User: A glutamate on a helix stands out among the charged side chains and leucines at this site on the target, a CMP/dCMP-type deaminase domain-containing protein from Alphaproteobacteria.

The target sequence is: MTDLTDLEREHMRQAVDRALQARKESGKAGIAAAILLDGQEIGRGENEVRLQSDPTKHAEMVALTEAAQKLGTTDLSSCVMISTLQPCEMCLSAMRFAGIKRVIFGATQAKVDGKYFVFPRLTLEDFQSSGEAFDAIGGVFEEELLPLYEDGDE

The starting binder, a 68-residue minibinder, is: NKKKSKAEQALERLLKRIREAIQSTAFVIRHQKKKGKLTPELFEKIVAGLGREIERLVRQFLAELAEQ

Folding the sequences together gives this model.
Amino acid sequence: MTDLTDLEREHMRQAVDRALQARKESGKAGIAAAILLDGQEIGRGENEVRLQSDPTKHAEMVALTEAAQKLGTTDLSSCVMISTLQPCEMCLSAMRFAGIKRVIFGATQAKVDGKYFVFPRLTLEDFQSSGEAFDAIGGVFEEELLPLYEDGDE
Amino acid sequence: NKKKSKAEQALERLLKRIREAIQSTAFVIRHQKKKGKLTPELFEKIVAGLGREIERLVRQFLAELAEQ
């Protein structure tokens, strides 16, 4: 388990700012995600479920696809996932299939509206203990983010 | 120093995203070359990926204009 790096915090700050700006402009809560390689953003995502007519296109999924296509590979084991909200069950599984072993996120499952998690009795610890270990650091800028996810729309 | 319309603000966001996409693609090309993994085939995949990313960004911009 490794402490939050300065670059990870900076990218979390940027993702948070994007989510807050989206709410200011549209009134809708947004989730912002990114994929980092050596501290550089190589994938970025926002929810595209409606845009793509694809129920799997959460912000994290969009970012994963962009990063994999940019690298030309399905192996993202050297990458870090950034998200303003704790990744849901689908997105957490997808990052592990891609080989990502580190995720930094903001608002935690315990403090947000239940609608964001379809298996609410599965905790982050359950995922961490059920397969290969991975690092997760949550709560980054959480106080700023909680108003977006307590009862907002996406 | 002019007040910007919503359409102008959306265009500025698009241009910033495109610049970032090109910069990250350049970073990836240098990274793969340094690792000895940059074949002509991989180079073409990376370039094609940038093309798809730019198309997606432009589609998002156009959809945003349609909502205004």

How does it dock?

Advisor: It has no reliable modelled placement, so its contacts are unknown. Every structure and effect here is a prediction, with no binding measurements behind it. Each mutant is compared with the template, the best design so far.

User: The first mutant pairs E20D in the binder's first helix with E53N in its second. What is the consequence for binding?

Advisor: Predicted binding is essentially unaltered. Shortening one acid and neutralising another leaves the placement unresolved.

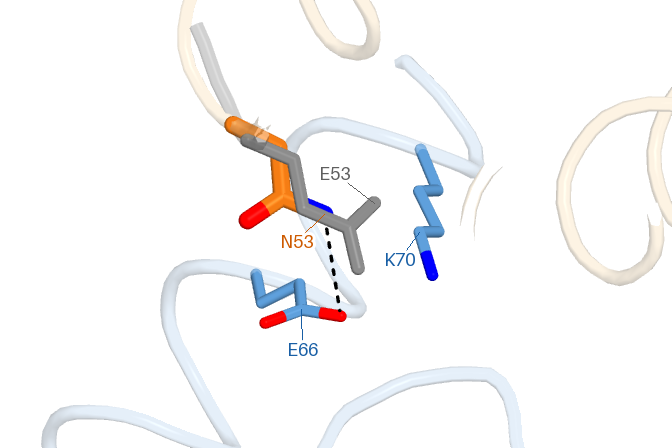
E53N near target Glu66 and Lys70, with the old side chain gray, the new one orange and target residues blue. The close-ups each come from a single predicted structure, whose polar contacts are dashed; only those that persist from model to model count as bonds in the text.

User: Is E20Q with F27H, both in the first helix, enhancing, neutral or detrimental?

Advisor: Detrimental, as modelled. A charge and a hydrophobic ring go together, and without a dependable pose neither can be singled out.

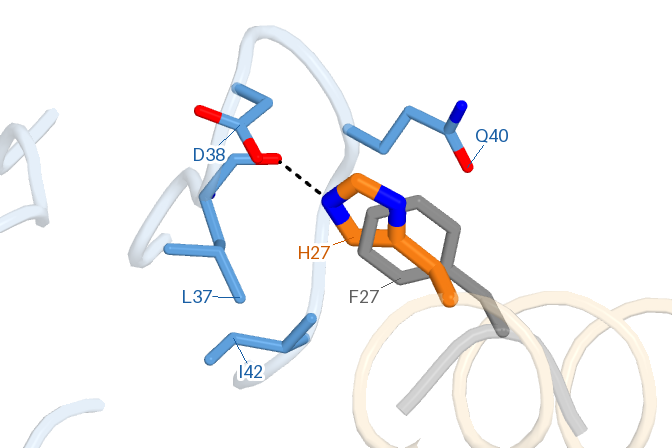
F27H with target Leu37, Asp38, Gln40 and Ile42.

User: Which way does L42Q, in the second helix, move binding?

Advisor: Neither way, by prediction. The polar replacement leaves docking uncertain.

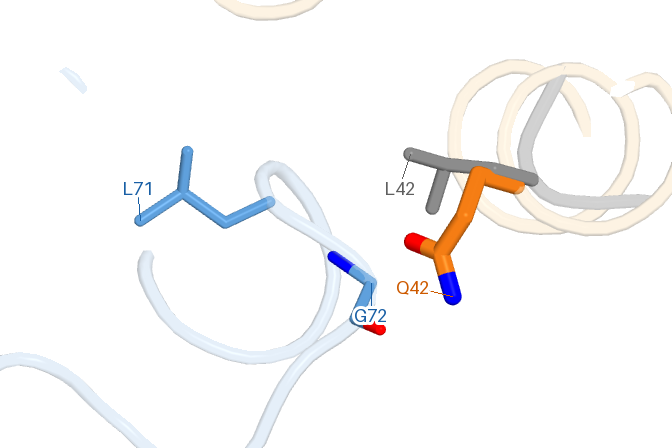
L42Q with target Leu71 and Gly72.

User: Is F27M plus R52P, one in each helix, likely to strengthen binding?

Advisor: No, it is predicted to weaken it. There are no trustworthy contacts to explain this, though proline generally disrupts helices.

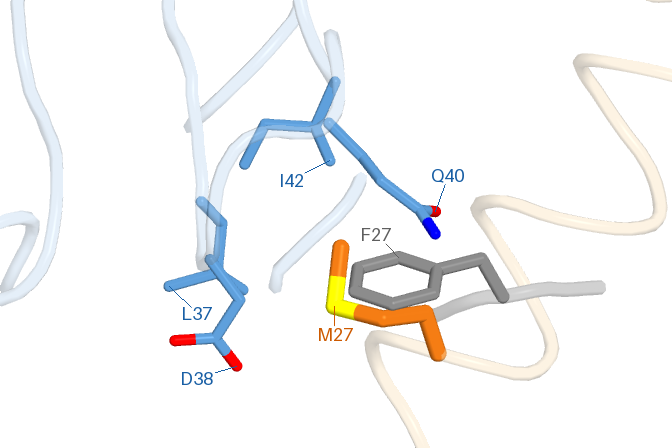
F27M with target Leu37, Asp38, Gln40 and Ile42.

User: If the binder carried F27E alone, would it bind more strongly?

Advisor: No, computed binding weakens. The pose remains unsettled, but every mutant replacing Phe27 has fared worse, suggesting that its large hydrophobic ring is useful.

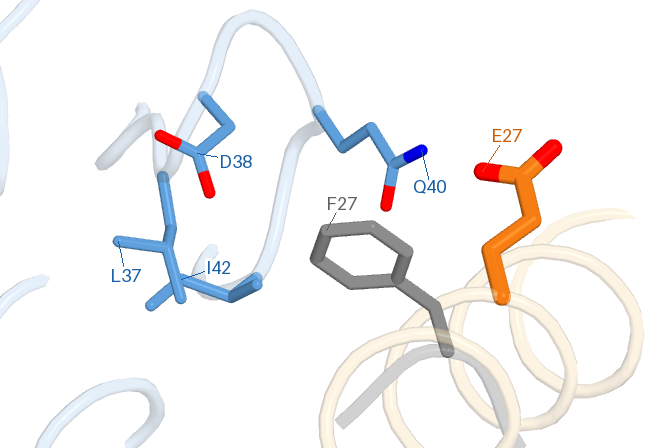
F27E with target Leu37, Asp38, Gln40 and Ile42.

User: What follows from combining R17Q, in the first helix, with L42Q?

Advisor: Expected binding stays about level. Neither design docks convincingly, so this says little about Arg17.

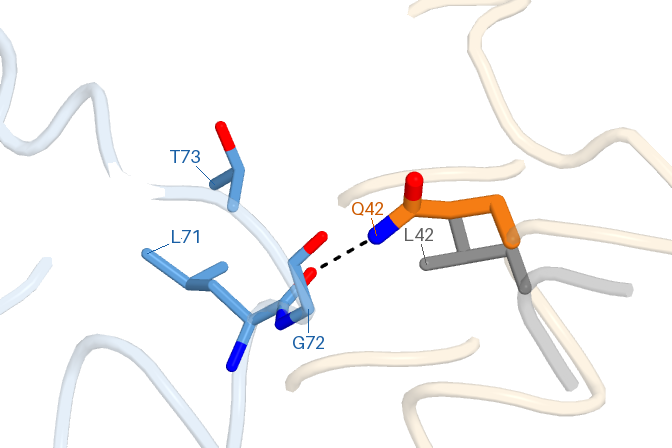
L42Q with target Leu71, Gly72 and Thr73.

User: How would you classify V28D, in the first helix, with R52N?

Advisor: Detrimental in the prediction. Losing a hydrophobic side chain or a positive charge could matter, but no firm pose distinguishes them.

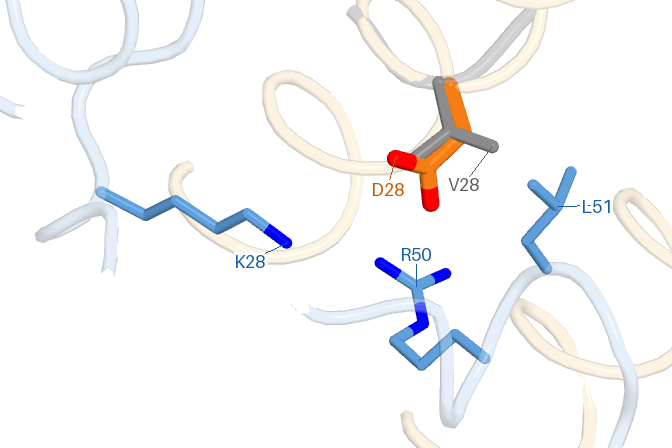
V28D with target Lys28, Arg50 and Leu51, the old binder laid onto the new pose.

User: In which direction does A21L, in the first helix, take binding when paired with E53N?

Advisor: Upward: predicted binding improves, and this mutant becomes the template. A defined pose appears, with binder Leu21 resting against target Glu66, while Asn53 touches that glutamate and hydrogen-bonds to its backbone. Leucine plausibly fills space that alanine leaves empty, and asparagine avoids pairing two acids. E53N brought no gain alongside E20D, but neither mutation is tested alone.

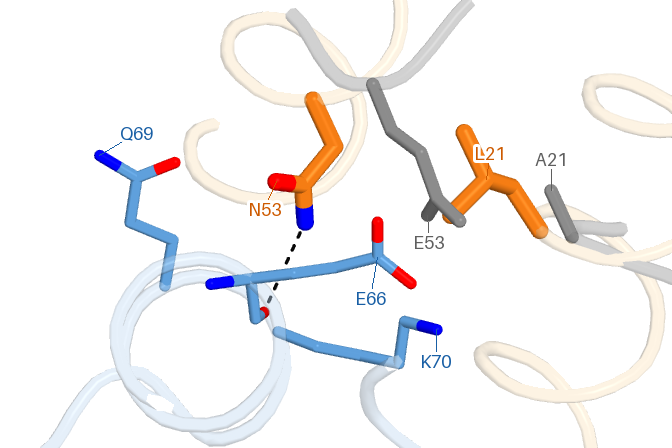
E53N and A21L with target Glu66, Gln69 and Lys70.

User: Binder Thr25 grazes target Lys70, while His31 lies against target Leu37 and hydrogen-bonds to Asp38. Are T25D and H31W together likely to help?

Advisor: No, they are expected to weaken binding. The pose becomes unreliable. Tryptophan may be too bulky, or aspartate may be unwelcome despite the nearby lysine.

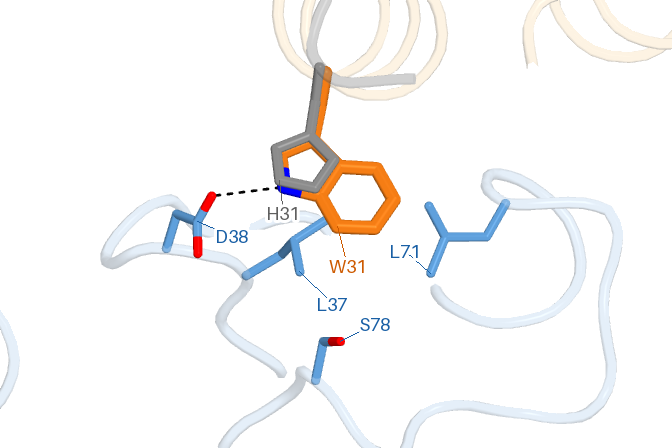
H31W with target Leu37, Asp38, Leu71 and Ser78.

User: Binder Leu21 meets target Glu66. Would L21F make binding stronger?

Advisor: No, modelled binding weakens. The clear placement disappears, perhaps because a rigid ring fits poorly where leucine sits.

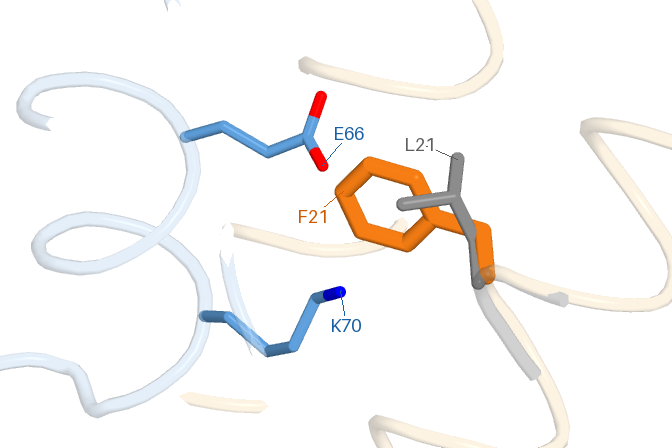
L21F with target Glu66 and Lys70.

User: In the second helix, Gly49 brushes target Gln69 and Arg52 leans on it. What do G49D and R52S do together?

Advisor: Predicted binding is greatly reduced. Docking turns uncertain. Aspartate may crowd a close approach, while serine probably lacks arginine's reach.

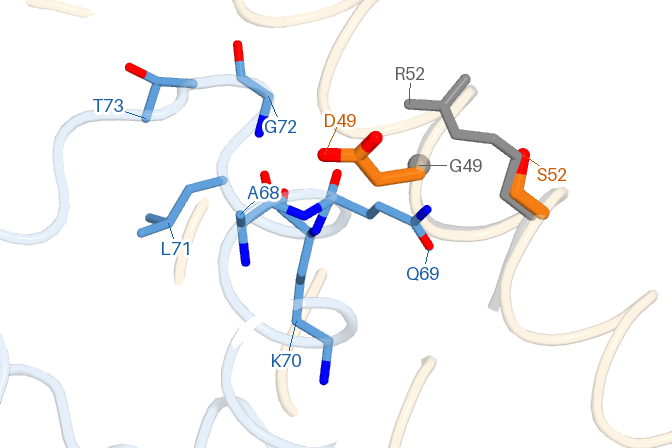
G49D and R52S with target Gln69, Lys70 and neighbours, the mutant laid onto the earlier design's pose.

User: How do L21I and H31T rate, given Leu21's contact with target Glu66 and His31's with Leu37 and Asp38?

Advisor: Neutral, as computed, so the template stays. Ile21 still meets Glu66, suggesting that either aliphatic shape fits. Thr31 only skims Asp38, but binder Lys35 gains a salt bridge to it, possibly compensating.

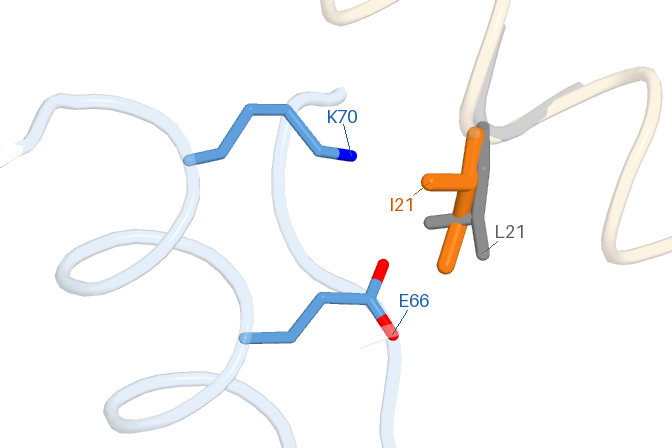
L21I with target Glu66 and Lys70.

User: Gln60, in the second helix, hydrogen-bonds to target Glu48 and touches Leu51. Which way does Q60V shift binding?

Advisor: Sharply upward in the prediction, making this the new template. Val60 gives up the hydrogen bond and nestles against both residues. Elsewhere, binder Glu67 gains a salt bridge to target Arg50, and binder Lys45 loses contact with Gly72. A compact hydrophobic group probably suits Leu51 better, and may let the helix settle differently.

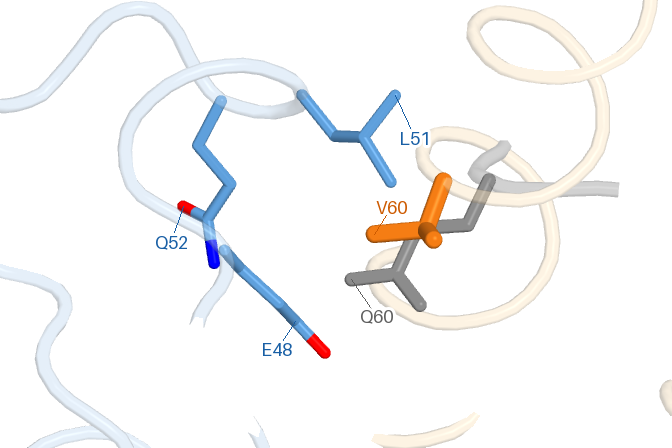
Q60V with target Glu48, Leu51 and Gln52.

User: Binder Gly49 makes only glancing contact with target Gln69. Is G49T likely to strengthen binding?

Advisor: No, it is predicted to weaken it greatly. The pose is no longer dependable. Together with the aspartate mutant, this suggests little room for a side chain here.

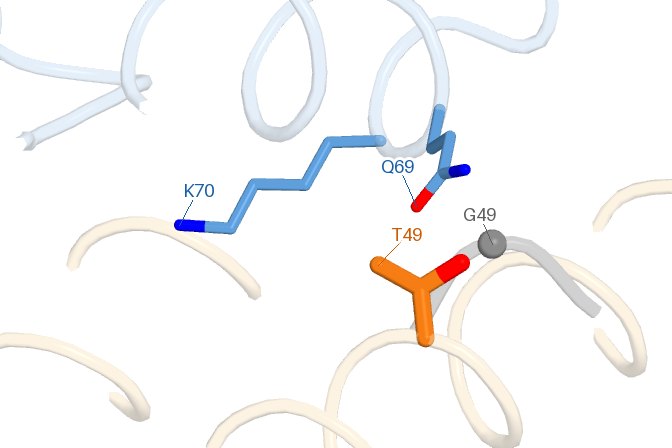
G49T with target Gln69 and Lys70.

User: Binder His31 still touches target Leu37 and hydrogen-bonds to Asp38. Would H31R give stronger binding?

Advisor: No, expected binding stays about the same, and the template is unchanged. Arg31 contacts both residues and forms a salt bridge with Asp38, which may simply be worth as much as the hydrogen bond it replaces.

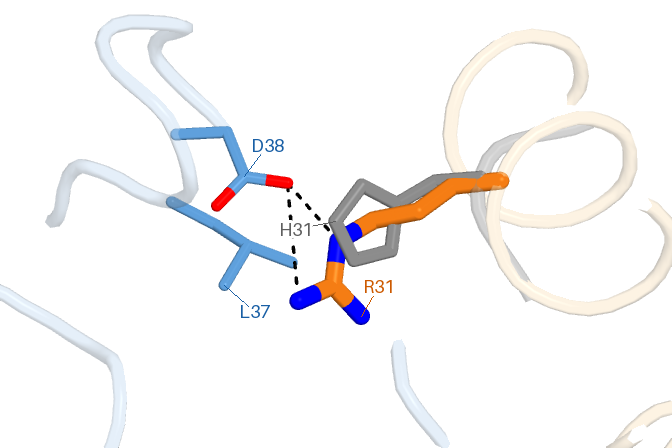
H31R with target Leu37 and Asp38.

User: Binder Arg30 has no lasting target contact. What results from R30K together with H31R?

Advisor: Modelled binding is again about unaltered. Lys30 also stays clear of the target, so that swap probably matters little, and Arg31 repeats its contacts.

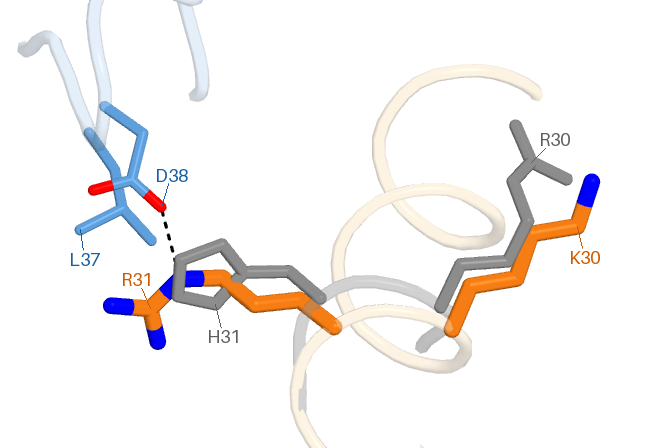
H31R and R30K with target Leu37 and Asp38.

User: Binder Arg17 salt-bridges to target Glu66 and lies against Arg44 despite their like charges, while Thr25 grazes Lys70. How do you classify R17K with T25D?

Advisor: Strongly detrimental, by prediction. No reliable pose survives. Lysine may fail to reproduce the contacts of arginine's flat tip, but T25D appears in another weakened mutant, so the cause is unresolved.

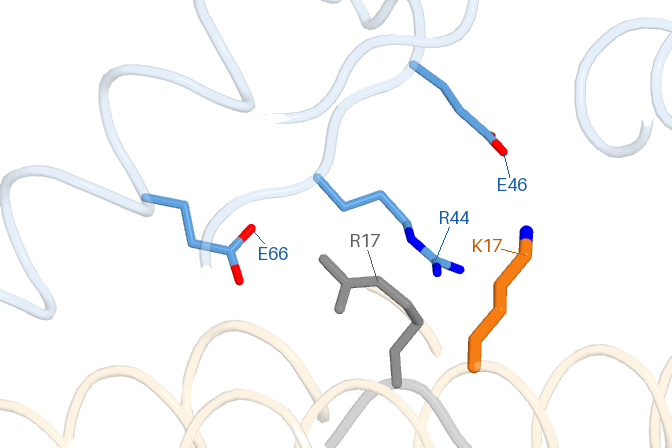
R17K with target Arg44, Glu46 and Glu66.

User: Binder Leu42 rests against target Gly72, and His31 against Leu37 and Asp38. Where does L42Y with H31R take binding?

Advisor: Upward: computed binding improves, and both mutations enter the template. Tyr42 keeps the Gly72 contact and adds a hydrogen bond to the backbone of target Leu71, while Arg31 salt-bridges to Asp38. Since H31R alone is neutral, tyrosine probably supplies the gain, though it may depend on the pairing.

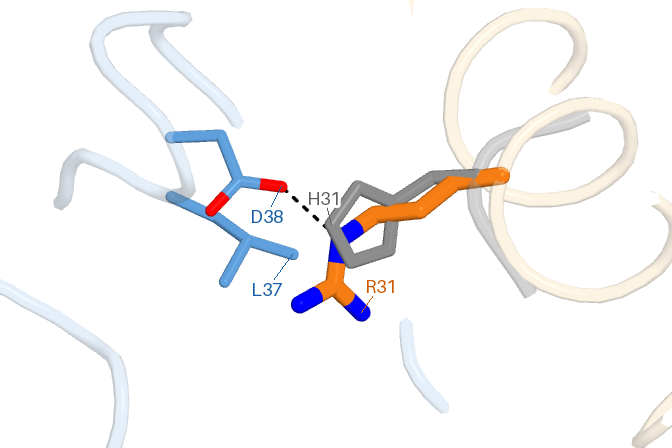
H31R with target Leu37 and Asp38.

User: Which design is best overall?

Advisor: That last mutant, carrying A21L, H31R, L42Y, E53N and Q60V. It has a confidently modelled interface and far better predicted binding than the start.

Its sequence is: NKKKSKAEQALERLLKRIRELIQSTAFVIRRQKKKGKLTPEYFEKIVAGLGRNIERLVRVFLAELAEQ

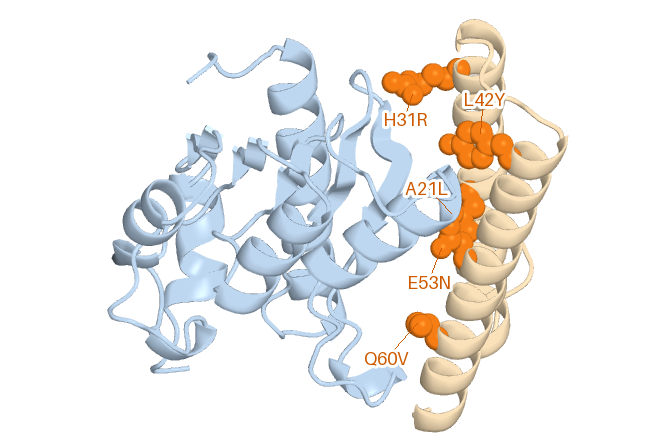
The final complex, with the target pale blue, the binder pale orange and side chains that differ from the start as orange spheres.

User: What does this target want from a binder?

Advisor: The predictions favor surrounding target Glu66 with a medium aliphatic side chain at binder position 21, neutral Asn53 to bond with its backbone, and salt bridges from Arg17 and Arg56. They also favor compact, hydrophobic Val60 against target Leu51, which binder Ala63 and Glu64 help cover.

Along the first helix, Phe27 lies against target Gln40 and Ile42, and Val28 against target Lys70 and Leu71. Position 31, beside target Asp38, accepts histidine or arginine about equally. On the second helix, tyrosine at 42 appears useful for reaching the backbone of target Leu71.

Polar pairs complete the modelled interface, although their individual worth is untested: binder Glu20 with target Arg44, Ser24 with Lys70, Arg52 with Gln69, Arg56 with Glu48, and Glu67 with Arg50.

The predictions argue for keeping Gly49 and Phe27 and avoiding phenylalanine at 21. Aspartate at 25 or 28, lysine at 17, tryptophan at 31 and replacements of Arg52 also look unfavorable, but that evidence comes only from paired mutations.